Side-chain swaps in a helical minibinder against ProQ

A protein surface that mixes lysines and arginines with exposed aromatic and aliphatic side chains poses an awkward chemical problem, since a binder must cover the nonpolar groups without stripping water from charges it cannot pair. The site examined here, on the RNA chaperone ProQ of Haemophilus influenzae, was of this kind. All structures and binding changes described below were predicted by a computational model, and none was observed.

The target sequence was: MQTEVQKLTNAKAIITYLAEKFPLCFVLEGEAKPLKIGLFQDLAEALQDDERVSKTQLRQALRQYTSNWRYLYGCREGAVRVDLQGNPAGVLDAEHVAHAAQQLAEAKARFAEKRAAAKKAQQKKHPRKPANKNLKKESKLSLSAVDFSQISVGSVVKVKAGDNAKKATVVEVLKDSARVELENGLIMNVAADRLFA

The starting binder, with 92 residues in three helices, was: SEVMMYLRQLRREAQIIIDKISKRGSSKENIEISDQIVELFNKMYKRVMRAKRKGPLSEKEEERLIDEILETLEEINELQNFSDELYFEANQ

In silico complex, binder last:
């Protein structure tokens, strides 16, 4: 259980900061390049006077960055490591390439298992529910089709997500979708075929 | 209250991610991931609102709710990471 995010500052926020400071080294999108061996020490020295990050936070952020799929994918045969300034800092050897490929496969397998378990729990209701239980399953209800041409700002609709429906208010009408605000304050862009009355 | 501050920040984090995924397109995977993030936040939102309806929160109740909010943020961050990696692979 992660409790070190005290103001909701987490490893992802620190990685974003690193990409701002060292844009030739860290990337937020696209394929990442492998990092120089010993880069942590270079990073700690470069940021030693920066009160926004601690060495512990930098180490954790770096561990997360080098565990991301985009990083592991970039650890291909022949890949060249980069230092903080984007300069070449060595070529990945075959052992590191093989290790990264294994890490990537294991990470994808863990996520696939998690998703399968979550979908199974969401889709498979308790079929042994007592008959007299008041089970308000919006997914089994007569969700009335909405005439999208008559939806306007302020219309109250329901958004279908899996077997559930969530009440929402239209805040913007687009051509084949609408932006809607849920009761919890989140705003979604929802295709017309997911809107009901 | 301190719980509401964390809940509002969680909503902001979830919103940023949902918007990012929406800009990438309307694939089935994007919709499923966005819906999961919305559901994670919705569960936490209802949890907090239900607790506050019962009266003022004790210090221990606040600590527990804040821990749950942080756990929810971790789950949302995992979904963001998965979405980012799927987008990366699709654009190879």
């Amino acid at each position: 259980m992660q409790t070190e995010v005290q103001k909701l500052t987490n490893a992802k926020a620190i990685i974003t900061y690193l990409a701002e400071k060292f844009p030739l080294c860290f990337v937020l999108e696209g394929e990442a390049k492998p990092l120089k061996i010993g880069l942590f020490q270079d990073l700690a020295e470069a940021l030693q006077d920066d009160e926004r990050v601690s060495k512990t936070q930098l180490r954790q952020a770096l561990r997360q960055y080098t565990s991301n799929w985009r990083y592991l994918y970039g650890c291909r045969e022949g890949a060249v490591r980069v230092d903080l300034q984007g300069n070449p800092a060595g070529v990945l050897d075959a052992e590191h390439v093989a290790h990264a490929a294994q890490q990537l496969a294991e990470a994808k397998a863990r996520f696939a298992e998690k998703r399968a378990a979550a979908k199974k729990a969401q889709q498979k209701k308790h079929p042994r529910k007592p008959a007299n239980k008041n089970l308000k399953k919006e997914s089994k209800l007569s969700l009335s089709a909405v005439d999208f041409s008559q939806i306007s700002v302020g219309s109250v609709v329901k958004v279908k997500a899996g077997d559930n429906a969530k009440k929402a208010t239209v805040v913007e009408v687009l051509k084949d979708s609408a932006r809607v605000e849920l009761e919890n304050g989140l705003i979604m862009n929802v295709a017309a075929d997911r809107l009901f009355a | 209250s301190e719980v509401m501050m964390y809940l509002r920040q969680l909503r902001r984090e979830a919103q940023i991610i949902i918007d990012k995924i929406s800009k990438r397109g309307s694939s089935k995977e994007n919709i499923e991931i966005s819906d999961q993030i919305v559901e994670l936040f919705n569960k936490m939102y209802k949890r907090v609102m239900r607790a506050k309806r019962k009266g003022p929160l004790s210090e221990k109740e606040e600590e527990r709710l804040i821990d749950e909010i942080l756990e929810t943020l971790e789950e949302i961050n995992e979904l963001q990471n998965f979405s980012d990696e799927l987008y990366f692979e699709a654009n190879q």

Each mutant was made from the best design so far, called the parent, and compared with it. Swapped residues always belonged to the binder.

Glutamine in place of Glu13 was likely, relative to the parent, to be neutral for predicted binding. The glutamate, on the first helix, had no stable partner, and the amide only grazed the target's Asn10. The charge appeared to matter little in this setting, and the swap was not kept.

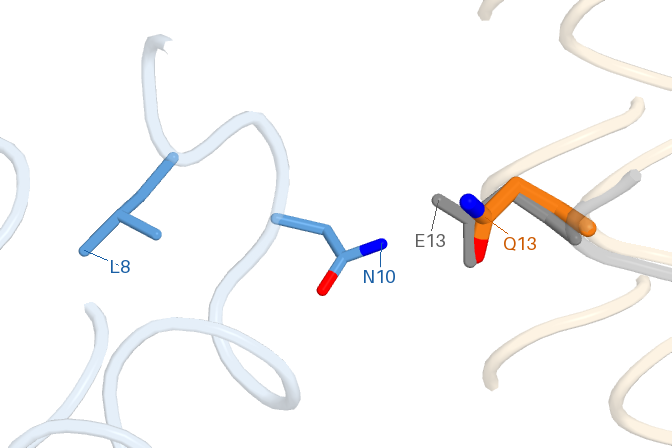
Glutamine in place of Glu13 near target Leu8 and Asn10, with the old side chain gray, the new one orange and target residues blue. In every panel, a dashed line is a polar contact in that particular model; only those that persist from model to model count as bonds in the text.

With the parent as the baseline, glutamate in place of Ser22 together with leucine in place of Phe88 left modelled affinity about level. Ser22, on the first helix, had scarcely reached the target's Asn189. Glutamate hydrogen-bonded to that residue's backbone, lay against target Met188 and formed a salt bridge with target Arg179, while leucine retained the ring's neighbours. However, the binder shifted and lost salt bridges to target Arg115 and Lys108, perhaps cancelling any gain. The parent was retained.

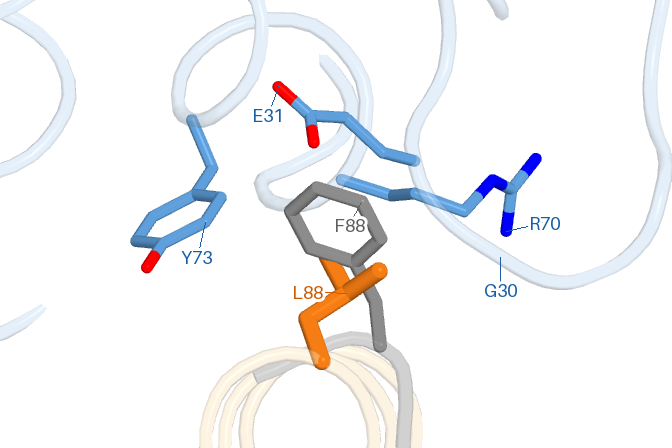
Leucine in place of Phe88, with target Gly30, Glu31, Arg70 and Tyr73.

Leucine in place of Phe88, taken alone, was expected to leave the complex about as stable as before. This third-helix position stayed against the target's Arg70 and Tyr73 and traded Gly30 and Glu31 for Trp69. An aliphatic group seemed to serve as well as a ring, and the swap was set aside.

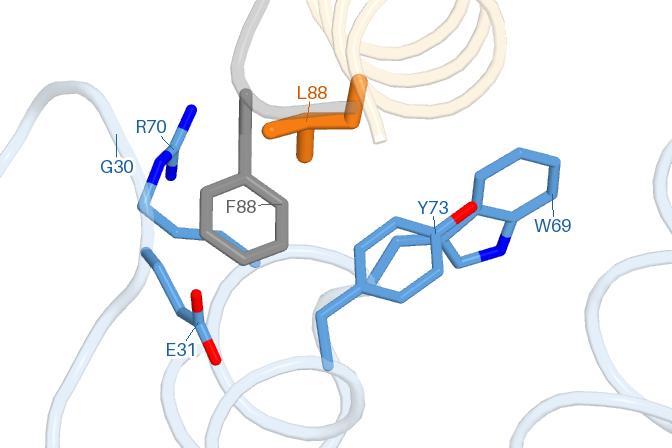
Leucine in place of Phe88, with target Gly30, Glu31, Trp69, Arg70 and Tyr73.

Introduced into the parent, glutamates in place of both Ser22 and Asn42 produced no net change in computed binding. Glu22 repeated its earlier contacts, and Glu42, on the second helix, exchanged a hydrogen bond to target Asn184 for a salt bridge with target Lys166. The binder moved again, and its Phe88 parted from target Gly30, Arg70 and Tyr73. Neither swap was carried forward.

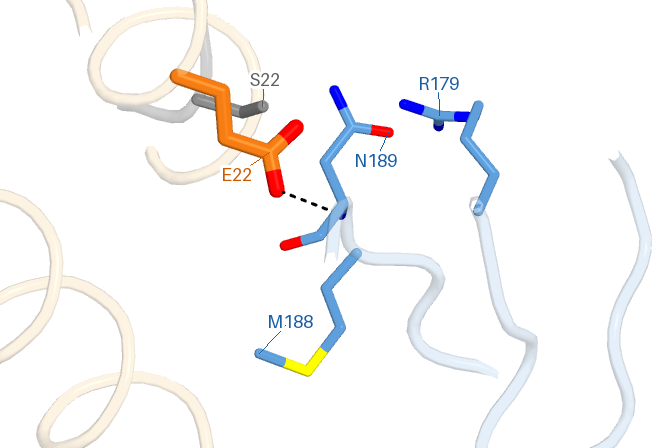
Glutamate in place of Ser22, with target Arg179, Met188 and Asn189.

Glutamate in place of Asn42 by itself was, by prediction, a probable wash. The hydrogen bond to target Asn184 again gave way to an ion pair with target Lys166, which suggested that the two were of similar worth. The parent stood.

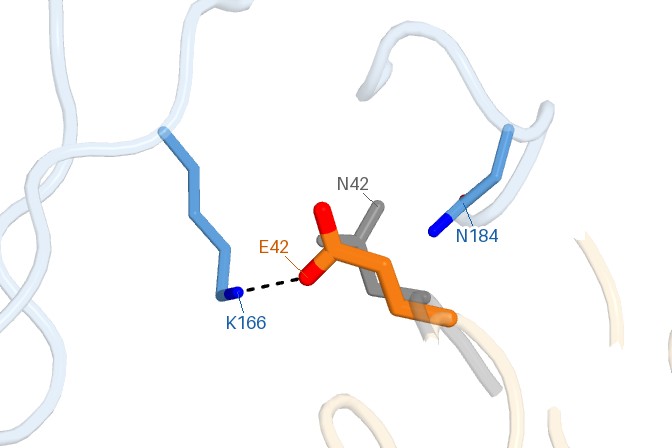
Glutamate in place of Asn42, with target Lys166 and Asn184.

Leucine in place of Asp35 with valine in place of Phe82 was likely to be neutral for modelled binding. On the second helix, Asp35 had touched target Ala161 and paired with Arg194, whereas leucine settled against target Val159, Lys166 and Met188 as the binder shifted. On the third helix, valine still met target Trp69 and Phe111. Nonpolar contact may have compensated for the lost ion pair, but the mutant was not adopted.

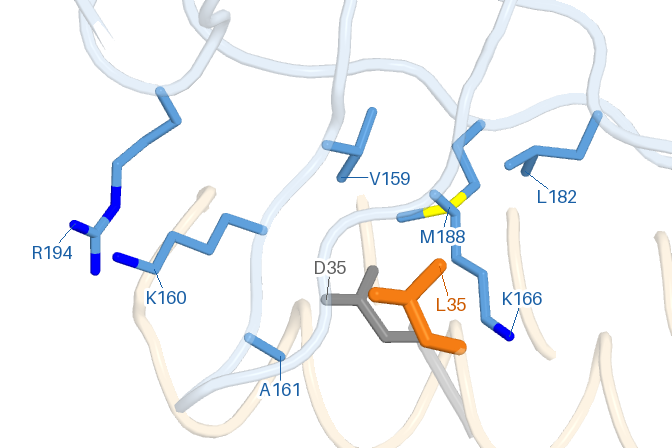
Leucine in place of Asp35, with target Val159, Lys160, Ala161, Lys166, Leu182, Met188 and Arg194.

Against the parent, leucine in place of Glu85 raised predicted affinity. This third-helix glutamate had rested on the target's Trp69 and Arg70 and hydrogen-bonded to their backbone. Leucine lay among target Trp69, Tyr73 and Lys108, while the binder's adjacent Asp84 gained a salt bridge with target Arg70. Two aromatic rings and a lysine's hydrocarbon stem probably suited leucine better than a carboxylate, which is costly to remove from water. This mutant became the parent.

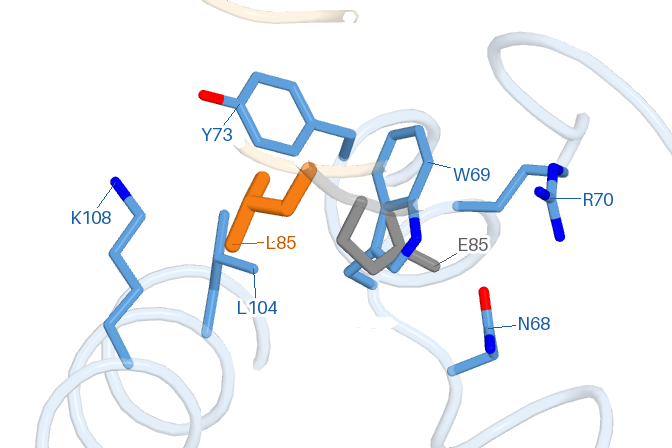
Leucine in place of Glu85, with target Asn68, Trp69, Arg70, Tyr73, Leu104 and Lys108.

Glutamine in place of Glu32 was expected, with some doubt, to weaken the complex. The second-helix glutamate had formed a salt bridge with target Arg115, and the similarly sized amide found no lasting partner. The charge therefore seemed useful, and Glu32 stayed.

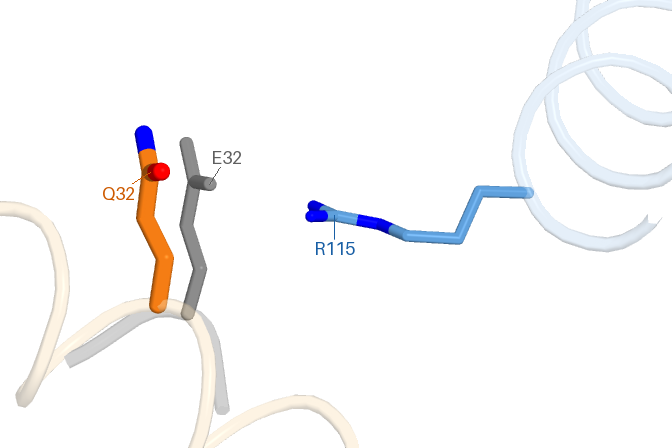
Glutamine in place of Glu32, with target Arg115.

Introduced together, methionines in place of Asp67 and Glu78 on the third helix produced a loss in computed binding. Position 67 made no persistent contact in either form. Glu78 had paired with target Lys114, whereas methionine merely brushed target Arg110, and the bridge from the binder's Asp84 to target Arg70 also disappeared. Lost ion pairs were a plausible cause, although the swaps were not tested separately. Both were dropped.

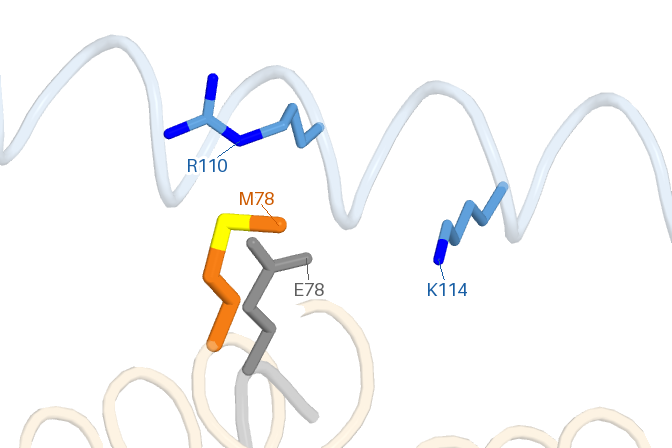
Methionine in place of Glu78, with target Arg110 and Lys114.

For aspartate in place of Glu13 with methionine in place of Ile18, the prediction was a probable impairment. In this parent Glu13 reached target Lys12, and the shorter aspartate did not. Methionine, also on the first helix, kept isoleucine's contact with target Leu186, but the binder's Val38 lost its own. Either swap could have been responsible, and neither was kept.

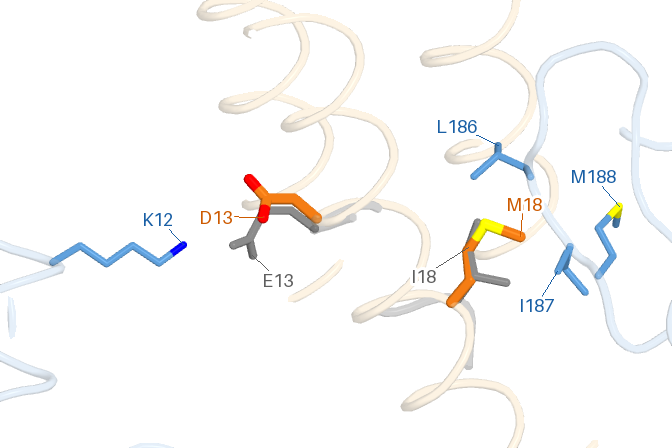
Methionine in place of Ile18 and aspartate in place of Glu13, with target Lys12, Leu186, Ile187 and Met188.

Glutamate in place of Ser22 with alanine in place of Leu73 was predicted, relative to the parent, to benefit binding. Glu22 once more engaged target Arg179, Met188 and Asn189. Leu73, on the third helix, had no stable contact in this parent, and alanine only skimmed target Leu8. The contacts pointed to Glu22, yet earlier mutants containing it had been neutral, so the credit could not be assigned. The pair was carried forward.

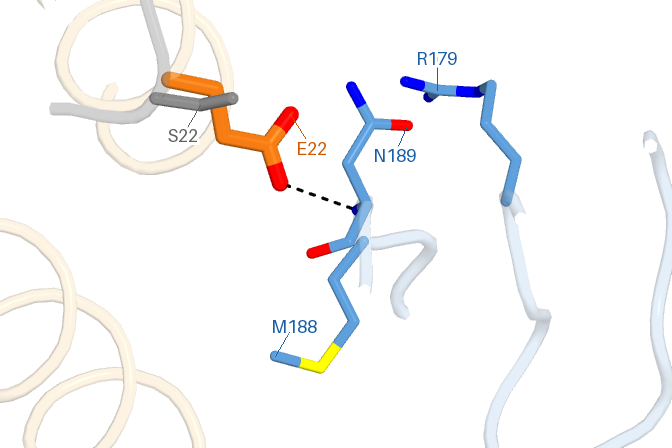
Glutamate in place of Ser22, with target Arg179, Met188 and Asn189.

With this new parent as the baseline, glutamate in place of Phe82 raised modelled affinity. The ring had leaned on target Phe111, and glutamate preserved that contact while adding a salt bridge with target Arg115. Its methylenes apparently supplied enough packing, with a charge that the valine tried earlier could not offer. The swap was kept.

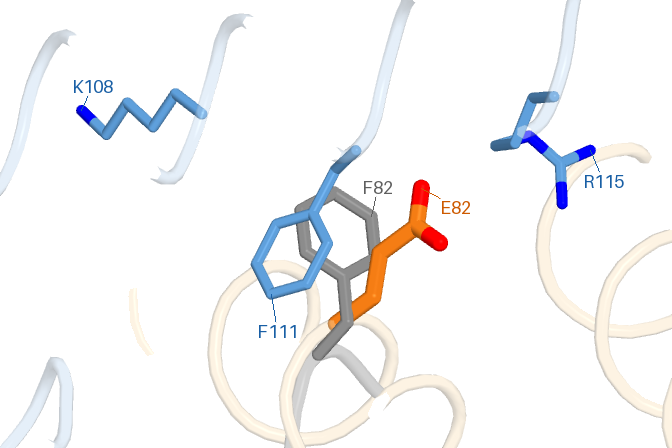
Glutamate in place of Phe82, with target Lys108, Phe111 and Arg115.

Leucine in place of Phe88, in this background, was expected to leave the strength of the complex essentially unchanged. It held on to target Glu31 and Tyr73 and exchanged Trp69 for Gly30 and Arg70. The position again seemed to accept either hydrophobic side chain, and phenylalanine remained.

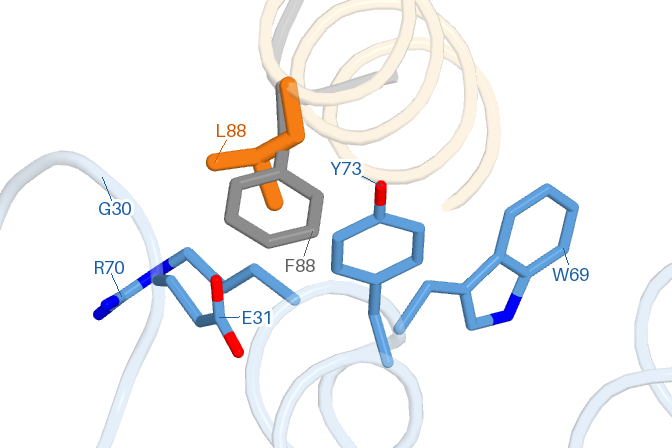
Leucine in place of Phe88, with target Gly30, Glu31, Trp69, Arg70 and Tyr73.

Introduced into the parent, phenylalanine in place of Glu22 produced a slight loss in predicted binding. The ring still touched target Asn189 but gave up the hydrogen bond to its backbone and the contact with target Met188. Those losses may have explained the small penalty, since this parent already lacked the bridge to target Arg179. Glu22 was retained.

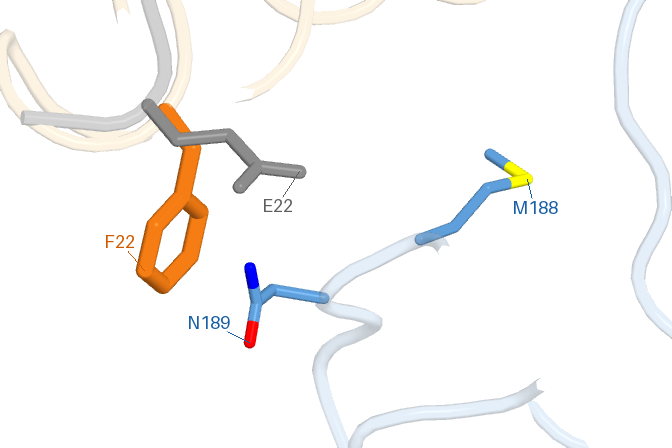
Phenylalanine in place of Glu22, with target Met188 and Asn189.

The best design overall thus carried Glu22, Ala73, Glu82 and Leu85. It was predicted to bind far better than the start, through a confidently modelled interface.

Its sequence was: SEVMMYLRQLRREAQIIIDKIEKRGSSKENIEISDQIVELFNKMYKRVMRAKRKGPLSEKEEERLIDEILETAEEINELQNESDLLYFEANQ

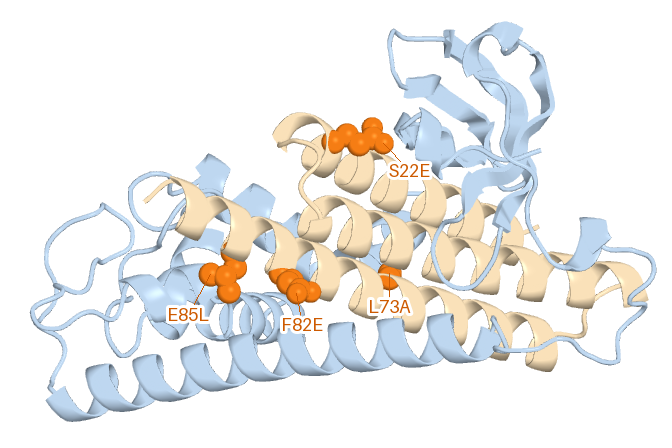
The whole final complex, with the target pale blue, the binder pale orange and side chains that differ from the start as orange spheres.

Taken together, the predictions favored a binder that covered the target's nonpolar patches and set acids beside its basic residues. On the third helix this meant leucine at 85 and phenylalanine or leucine at 88, near target Trp69 and Tyr73, with Glu82 and Asp84 facing target Arg115 and Arg70. The binder's Arg11, Gln15, Ile18, Val38 and Phe41 covered the target stretch from Asn184 to Met188, although most were never varied, and glutamate was slightly preferred to phenylalanine at 22. The predictions argued against neutralizing Glu32, with some doubt, and against removing the charge at 78 or shortening Glu13, on the evidence of paired swaps only. A new salt bridge gave no expected advantage at 42, where it merely replaced a hydrogen bond.